The starting design was a 66-residue minibinder that lay against a bacterial HEPN domain-containing protein, using two helices and the loop between them. All structures and outcomes described here were computed, and none came from an experiment.

Target sequence: MNFEEAIKLCHEKDPRYSPQSYHLVRMALDAAQKQVHGEEKKGSKKTNRHVTGKELLEGFRQHTLETYGPLSFALLNNWGIKKSVDVGNIVFNIIDTKLFGRSAEDQIEDFVNIYDFKEAFLKPFEPKEKYPKP

Starting binder sequence: MREIIKKLIAAIRELLRLVKRVLSAEDSEEAFRRGEKDARRINRILREIRRYLRELWREYRKEAAQ

Co-folded model of the target and the binder:
Amino acid sequence: MNFEEAIKLCHEKDPRYSPQSYHLVRMALDAAQKQVHGEEKKGSKKTNRHVTGKELLEGFRQHTLETYGPLSFALLNNWGIKKSVDVGNIVFNIIDTKLFGRSAEDQIEDFVNIYDFKEAFLKPFEPKEKYPKP
Amino acid sequence: MREIIKKLIAAIRELLRLVKRVLSAEDSEEAFRRGEKDARRINRILREIRRYLRELWREYRKEAAQ
């Protein structure tokens, strides 16, 4: 089963999250793995590249901001991702398709209230108090 | 000043076109990848708009001082 097929199954079972949200979480996972474990070498043996829920959520924050900038908050809401637990729900939906491996340590609670989405995705783009001086 | 206003209008029109395309993208990996490229372009256009607004402000000050 490829990832596009897994997304279709996930969306049919759980329509809270758009297919694009699954693509974003996949990119965030790749980003988190690079941050924690470094770049994957060509031809190297498969290694444990597991990241914690908190590590995934930090990668998600950084990647989303880098890619979408000021559009981030609106786009996430459009796709159904409003709280950090939503990222966790997406992850476990994918795990249920058997496409991702599961660690015994993986818990949905690791995704609950990790950071506030307005603080993460709106606050960096708040306008400064005044127009620039002439 | 008219030239800066024309550039600003064009940038805003392109910004709106790209935002609409990103928000209405199809449910495919290809559309997702296009959305990533469009978002990077949106970020660049926002910087251009800020630059044009600064230029307009400077031109306005120069004319008001004369």

On the binder's first helix, Val22 rested against target Leu71 and Leu75, while the loop hydrogen-bonded to target Gln20. On the second helix, Phe32 sat among target Gln20, His23, Leu24, Met27 and Trp79, and Glu36, Ala39 and Leu46 met target Thr67, Tyr68 and Pro70, respectively. Below, residues are the binder's unless assigned to the target, and each variant is compared with the parent sequence, the best design up to that point.

## Variant 1: R33E

R33E was predicted to weaken binding and was discarded. Neither arginine nor glutamate held a steady target contact at this second-helix position, so direct contacts do not explain the cost of reversing the charge.

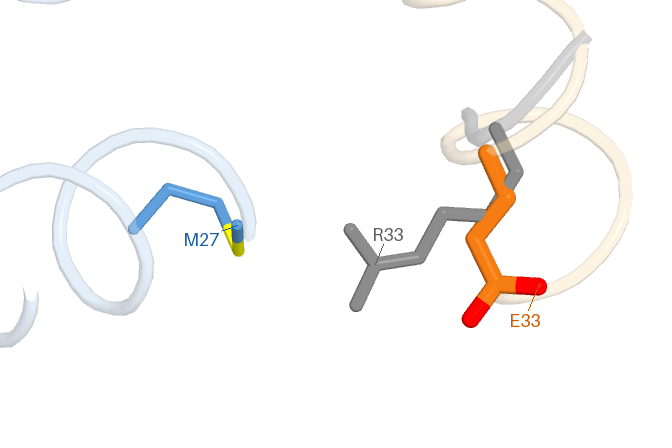
R33E beside target Met27, with the old side chain gray, the new one orange and target residues blue, as in all close-ups. Throughout, dashed lines are the polar contacts of just the one model drawn; only those that persist from model to model count as bonds in the text.

## Variant 2: D27G

D27G improved predicted binding and entered the parent sequence. The loop aspartate had touched target Pro19 and hydrogen-bonded to target Gln20, whereas glycine made a backbone hydrogen bond to target His23. Glycine's conformational freedom may have let the loop settle more favorably.

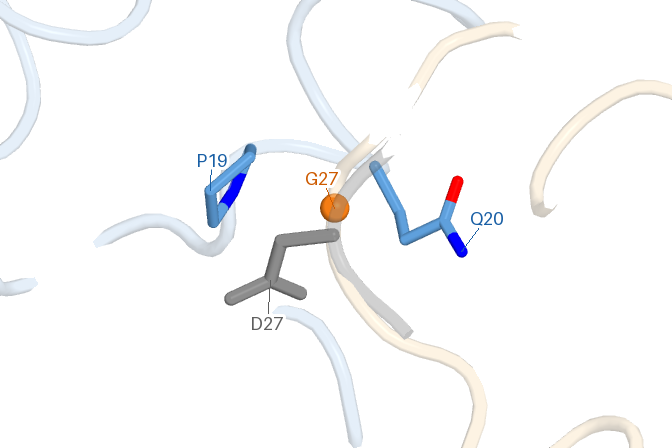
D27G with target Pro19 and Gln20.

## Variant 3: L23F and A39G

With L23F and A39G, the modelled interaction became stronger, and both were kept. Leu23 had reached only target Asn78, but the larger aromatic ring also covered target Leu71, Ala74 and Leu75. Gly39 largely gave up alanine's contact with target Tyr68, while Glu36 gained a hydrogen bond to target His63 and Arg40 a backbone-to-backbone one to target Thr67. Better hydrophobic burial and a closer helix approach could each have contributed.

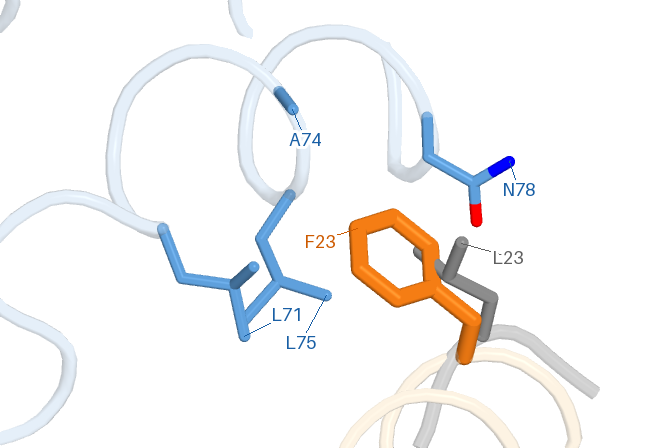
L23F with target Leu71, Ala74, Leu75 and Asn78.

## Variant 4: E26D and F32E

E26D with F32E made the design far less likely to bind, by the model, and neither was retained. The binder could not be placed reliably. Putting a carboxylate where Phe32 had met target Leu24 and Trp79 seems the likelier cause, although the loop mutation was not tested separately.

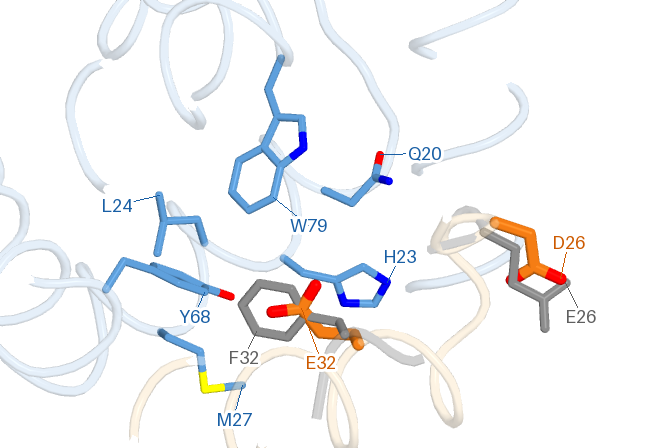
F32E and E26D with target Gln20, His23, Leu24, Met27, Tyr68 and Trp79.

## Variant 5: A25S, E36D and G39R

Together, A25S, E36D and G39R greatly reduced predicted binding and were rejected. No dependable arrangement of the complex emerged. Arginine may have lacked room beside target Thr67 and Tyr68, and the shorter Asp36 may have failed to reach target His63. Ala25 had only grazed target Gln20.

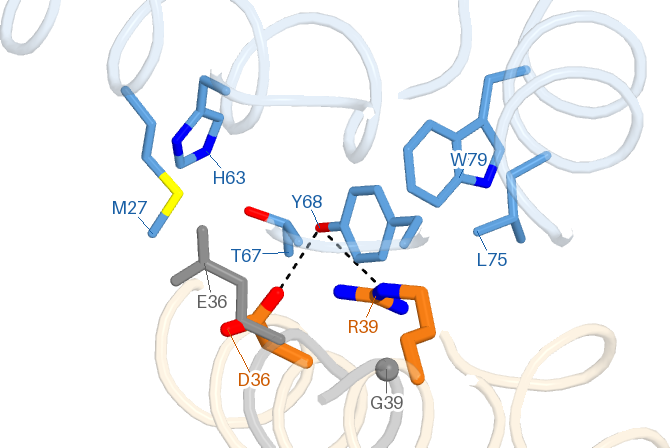
G39R and E36D with target Met27, His63, Thr67, Tyr68, Leu75 and Trp79.

## Variant 6: E26P, G35T and R61Y

The combination of E26P, G35T and R61Y was predicted to strengthen binding and became the parent sequence. Where Gly35 had scarcely reached target Tyr68, threonine fitted against target Tyr68 and Trp79, plausibly filling a gap. Tyr61, unlike the arginine it replaced, lay against target Pro134, as Arg58 now did too. Pro26 lost a backbone hydrogen bond to target Gln20. The gain cannot be assigned to any one mutation.

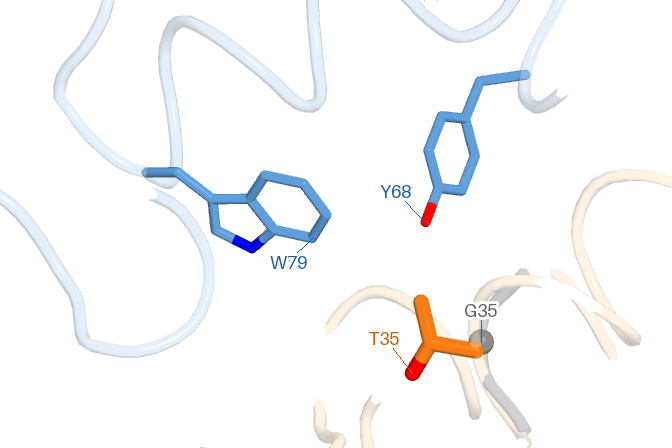
G35T with target Tyr68 and Trp79.

## Variant 7: E29S and N43V

E29S with N43V left predicted binding essentially unchanged, so the parent sequence stood. Ser29 lost a salt bridge to target Arg26 but replaced a like-charge encounter with target Glu4 by a hydrogen bond. Val43 exchanged hydrogen bonds to the backbone of target Glu66 and Thr67 for contact with target Tyr68. Gains and losses may have cancelled.

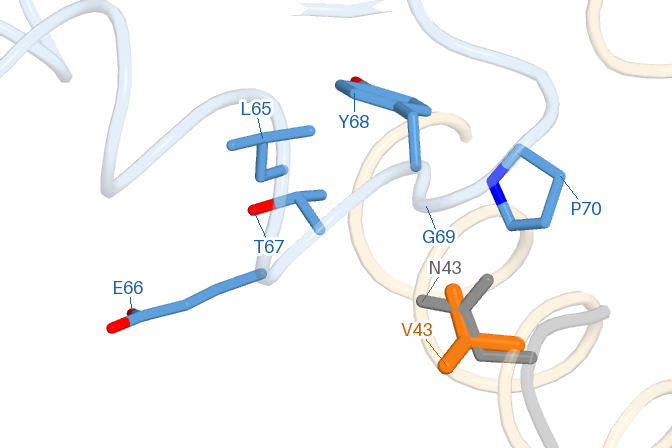
N43V with target residues Leu65 through Pro70.

## Variant 8: G39L, L46I and W57V

The variant carrying G39L, L46I and W57V was expected to be a much weaker binder and was dropped. Leu39 reached target Tyr68, Leu71 and Leu75, but Thr35 lost its aromatic partners, suggesting crowding. Val57 gave up tryptophan's hydrogen bond to the backbone of target Pro132 and its contact with target Pro134. Ile46 stayed on target Pro70.

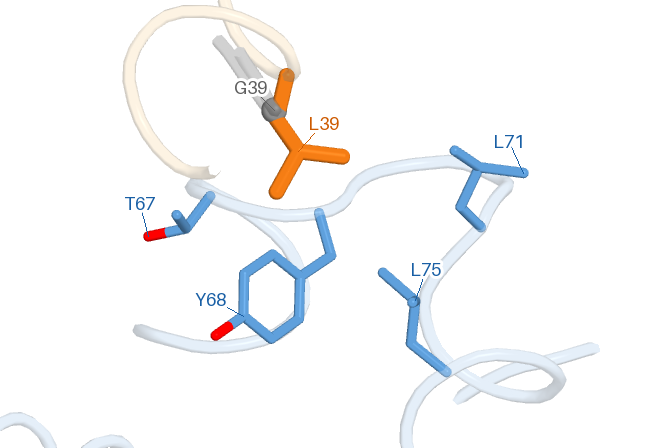
G39L with target Thr67, Tyr68, Leu71 and Leu75.

## Variant 9: E29K, T35D and R58I

E29K, T35D and R58I made the modelled interaction much weaker and were not kept. Lys29 lost the salt bridge to target Arg26, Asp35 retained only a marginal contact with target Tyr68, and Ile58 left target Pro134. A carboxylate probably suited the aromatic patch poorly, though any of these losses could have mattered.

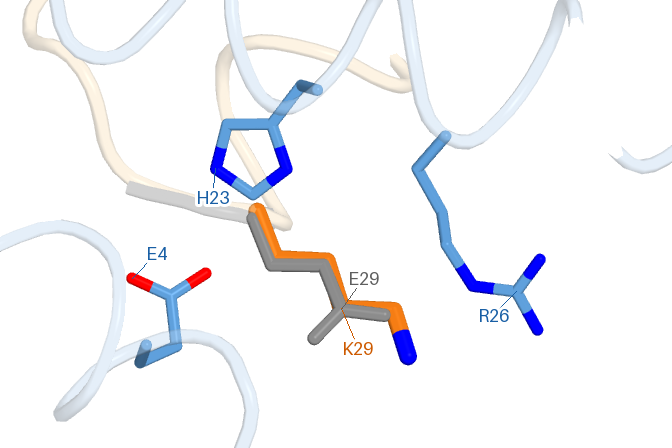
E29K with target Glu4, His23 and Arg26.

## Variant 10: E36H and N43K

After E36H and N43K, predicted binding was sharply reduced, and the pair was set aside. His36 hydrogen-bonded to target His63 and Tyr68 but left target Met27. Lys43 kept the bond to target Glu66 and lost that to target Thr67, while Thr35 parted from target Trp79. Since new contacts also formed, these losses only partly explain so large a decline.

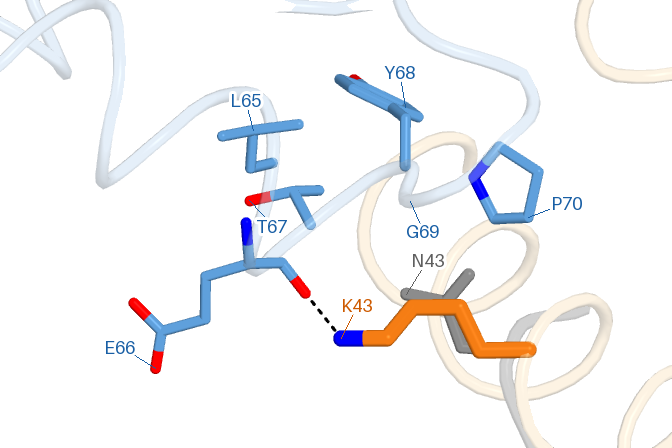
N43K with target residues Leu65 through Pro70.

## Variant 11: F23I and G39S

F23I with G39S was predicted to weaken binding greatly and was rejected. Isoleucine lost the ring's coverage of target Leu71, Ala74 and Leu75, suggesting that hydrophobicity without reach was insufficient. Ser39 met target Tyr68, but Thr35 lost that contact and Glu36 lost target Met27 and His63, as though even serine displaced the helix.

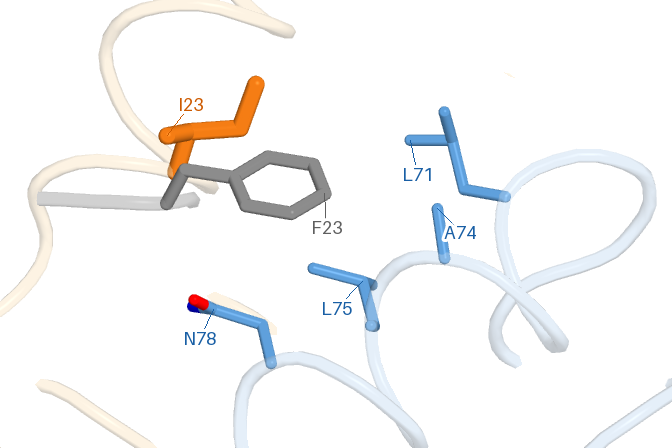
F23I with target Leu71, Ala74, Leu75 and Asn78.

## Variant 12: F32R and I42A

With F32R and I42A, the design was much less likely to bind, by the model, and the parent sequence remained. Arg32 lost target Gln20, Leu24 and Trp79 and brought its positive charge close to target Arg26, probably adding repulsion to poorer burial. Position 42 only brushed target Leu71, before and after.

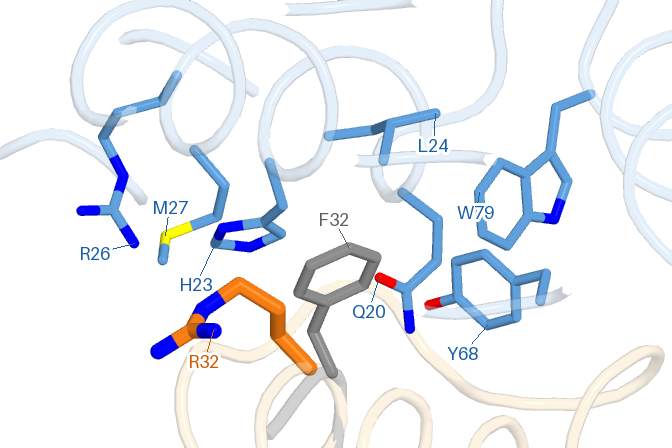
F32R with target Gln20, His23, Leu24, Arg26, Met27, Tyr68 and Trp79.

## Variant 13: L46K

L46K reduced predicted binding and was not adopted. Lysine still lay against target Pro70, but Arg58 lost target Pro134. Leucine's compact, uncharged side chain was probably the better partner for a nonpolar proline ring.

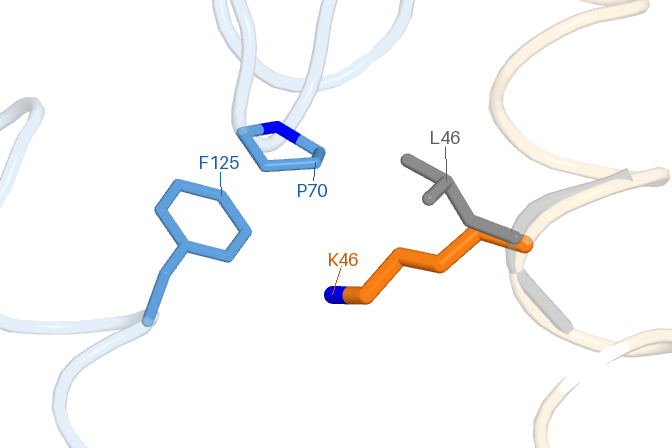
L46K with target Pro70 and Phe125.

## Variant 14: G27Q

G27Q weakened the modelled interaction, so glycine stayed. Glutamine touched target Pro19, as the original aspartate had, and lost the backbone hydrogen bond to target His23. A new backbone bond from Pro26 to target Gln20 apparently did not compensate.

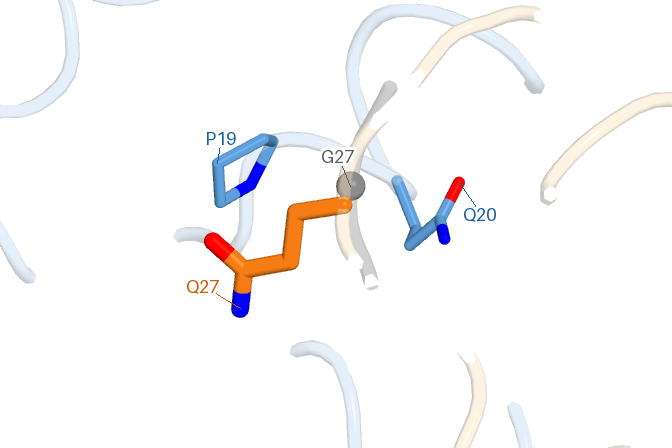
G27Q with target Pro19 and Gln20.

## Variant 15: T35R and N43Q

T35R and N43Q were expected to give a far weaker binder and were discarded. Arg35 still met target Tyr68 and Trp79, and Gln43 preserved the hydrogen bonds to the target backbone. However, Phe32 lost target Gln20 and Trp79, so the long arginine may have disturbed its neighbor's seating.

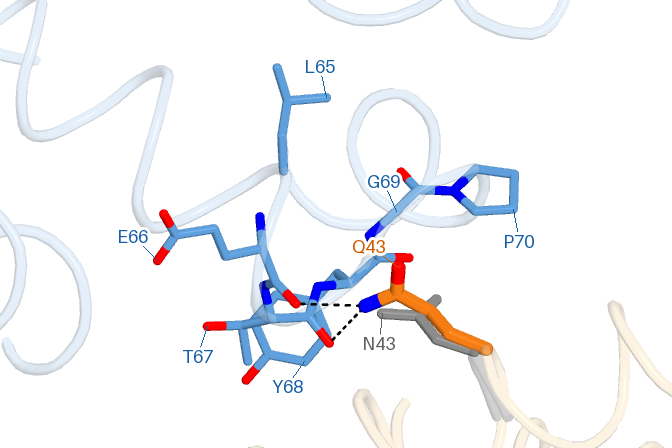
N43Q with target residues Leu65 through Pro70.

## Variant 16: I42L

I42L was predicted to weaken binding and was left out. Both isomers only skimmed target Leu71, and the distant Arg58 lost target Pro134. The local contacts offer no clear explanation.

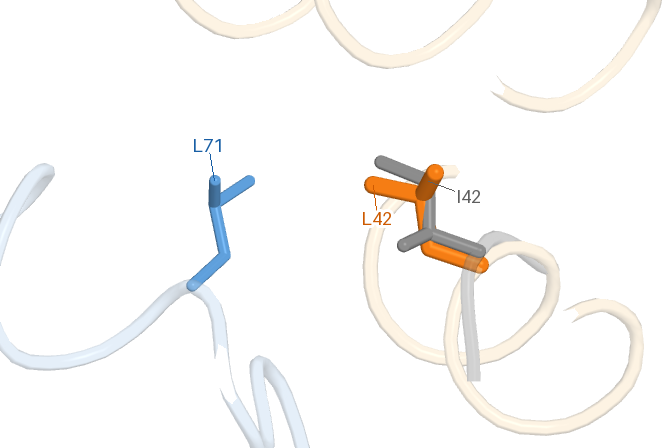
I42L with target Leu71.

## Variant 17: F23H and R58I

F23H with R58I strongly reduced predicted binding, and neither was kept. His23 retained only a faint contact with target Asn78, suggesting that a smaller, polar ring suited the hydrophobic patch poorly. Ile58 shifted from target Pro134 to target Pro132, and Trp57 also lost target Pro134.

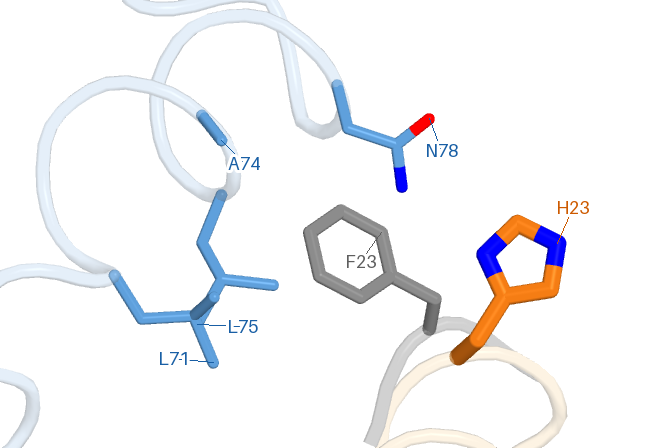
F23H with target Leu71, Ala74, Leu75 and Asn78.

## Variant 18: G27N and R58Q

G27N and R58Q made binding less likely, by the model, and were not carried forward. Like glutamine before it, Asn27 traded the bond to target His23 for contact with target Pro19. Gln58 lost arginine's contact with target Pro134, which may have added to the cost.

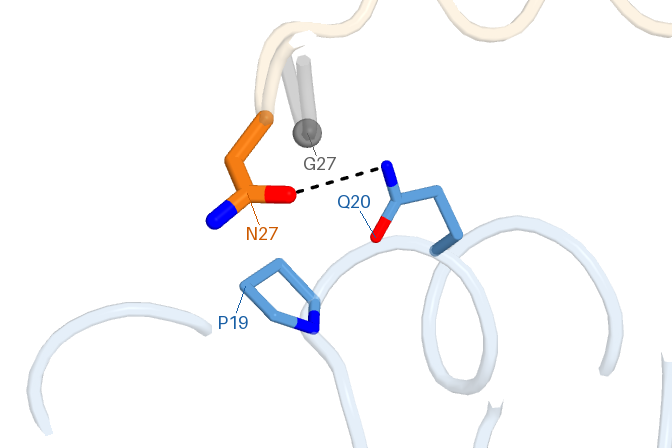
G27N with target Pro19 and Gln20.

## Variant 19: G39E and Y61F

With G39E and Y61F, the modelled interaction became far weaker, and both were rejected. The binder's placement was uncertain. Bulk and charge beside target Thr67 and Tyr68 seem a likelier cause than removing a hydroxyl near target Pro134, though the effects were not separated.

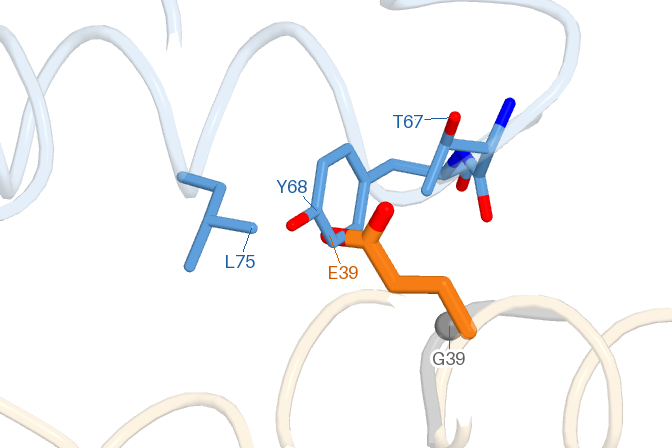
G39E, laid onto the parent sequence's pose, with target Thr67, Tyr68 and Leu75.

## The resulting design

Variant 6 was the best overall, carrying L23F, E26P, D27G, G35T, A39G and R61Y. It was expected to be a much stronger binder than the starting design, and its interface was predicted with confidence.

Final binder sequence: MREIIKKLIAAIRELLRLVKRVFSAPGSEEAFRRTEKDGRRINRILREIRRYLRELWREYYKEAAQ

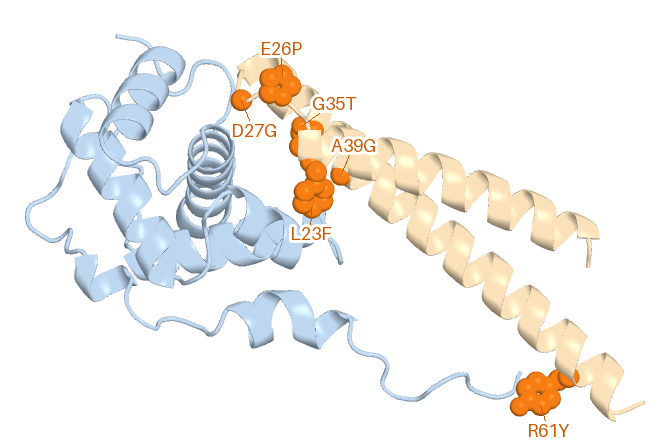
The final complex, with the target pale blue, the binder pale orange and side chains that differ from the start as orange spheres.

## What the target wants from a binder

The predictions favored phenylalanine at binder position 23, over target Leu71, Ala74 and Leu75, and at 32, against target His23, Leu24 and Trp79. They favored a modest, uncharged side chain such as threonine at 35, and glycine both at 27, where the loop backbone bonded to target His23, and at 39, where the helix passed target Thr67 and Tyr68.

Support came from Glu36 bonding to target His63, nonpolar Leu46 on target Pro70, and Trp57, Arg58 and Tyr61 around target Pro134. Isoleucine was preferred to leucine at 42, while serine at 29 and valine at 43 were tolerated together.

The predictions argued against charge at 32, 35 or 46, isoleucine or histidine at 23, and added side chains at 27 or 39. Single mutations supported the preferences at 27, 42 and 46, whereas the others were inferred from combined mutations and remain less certain.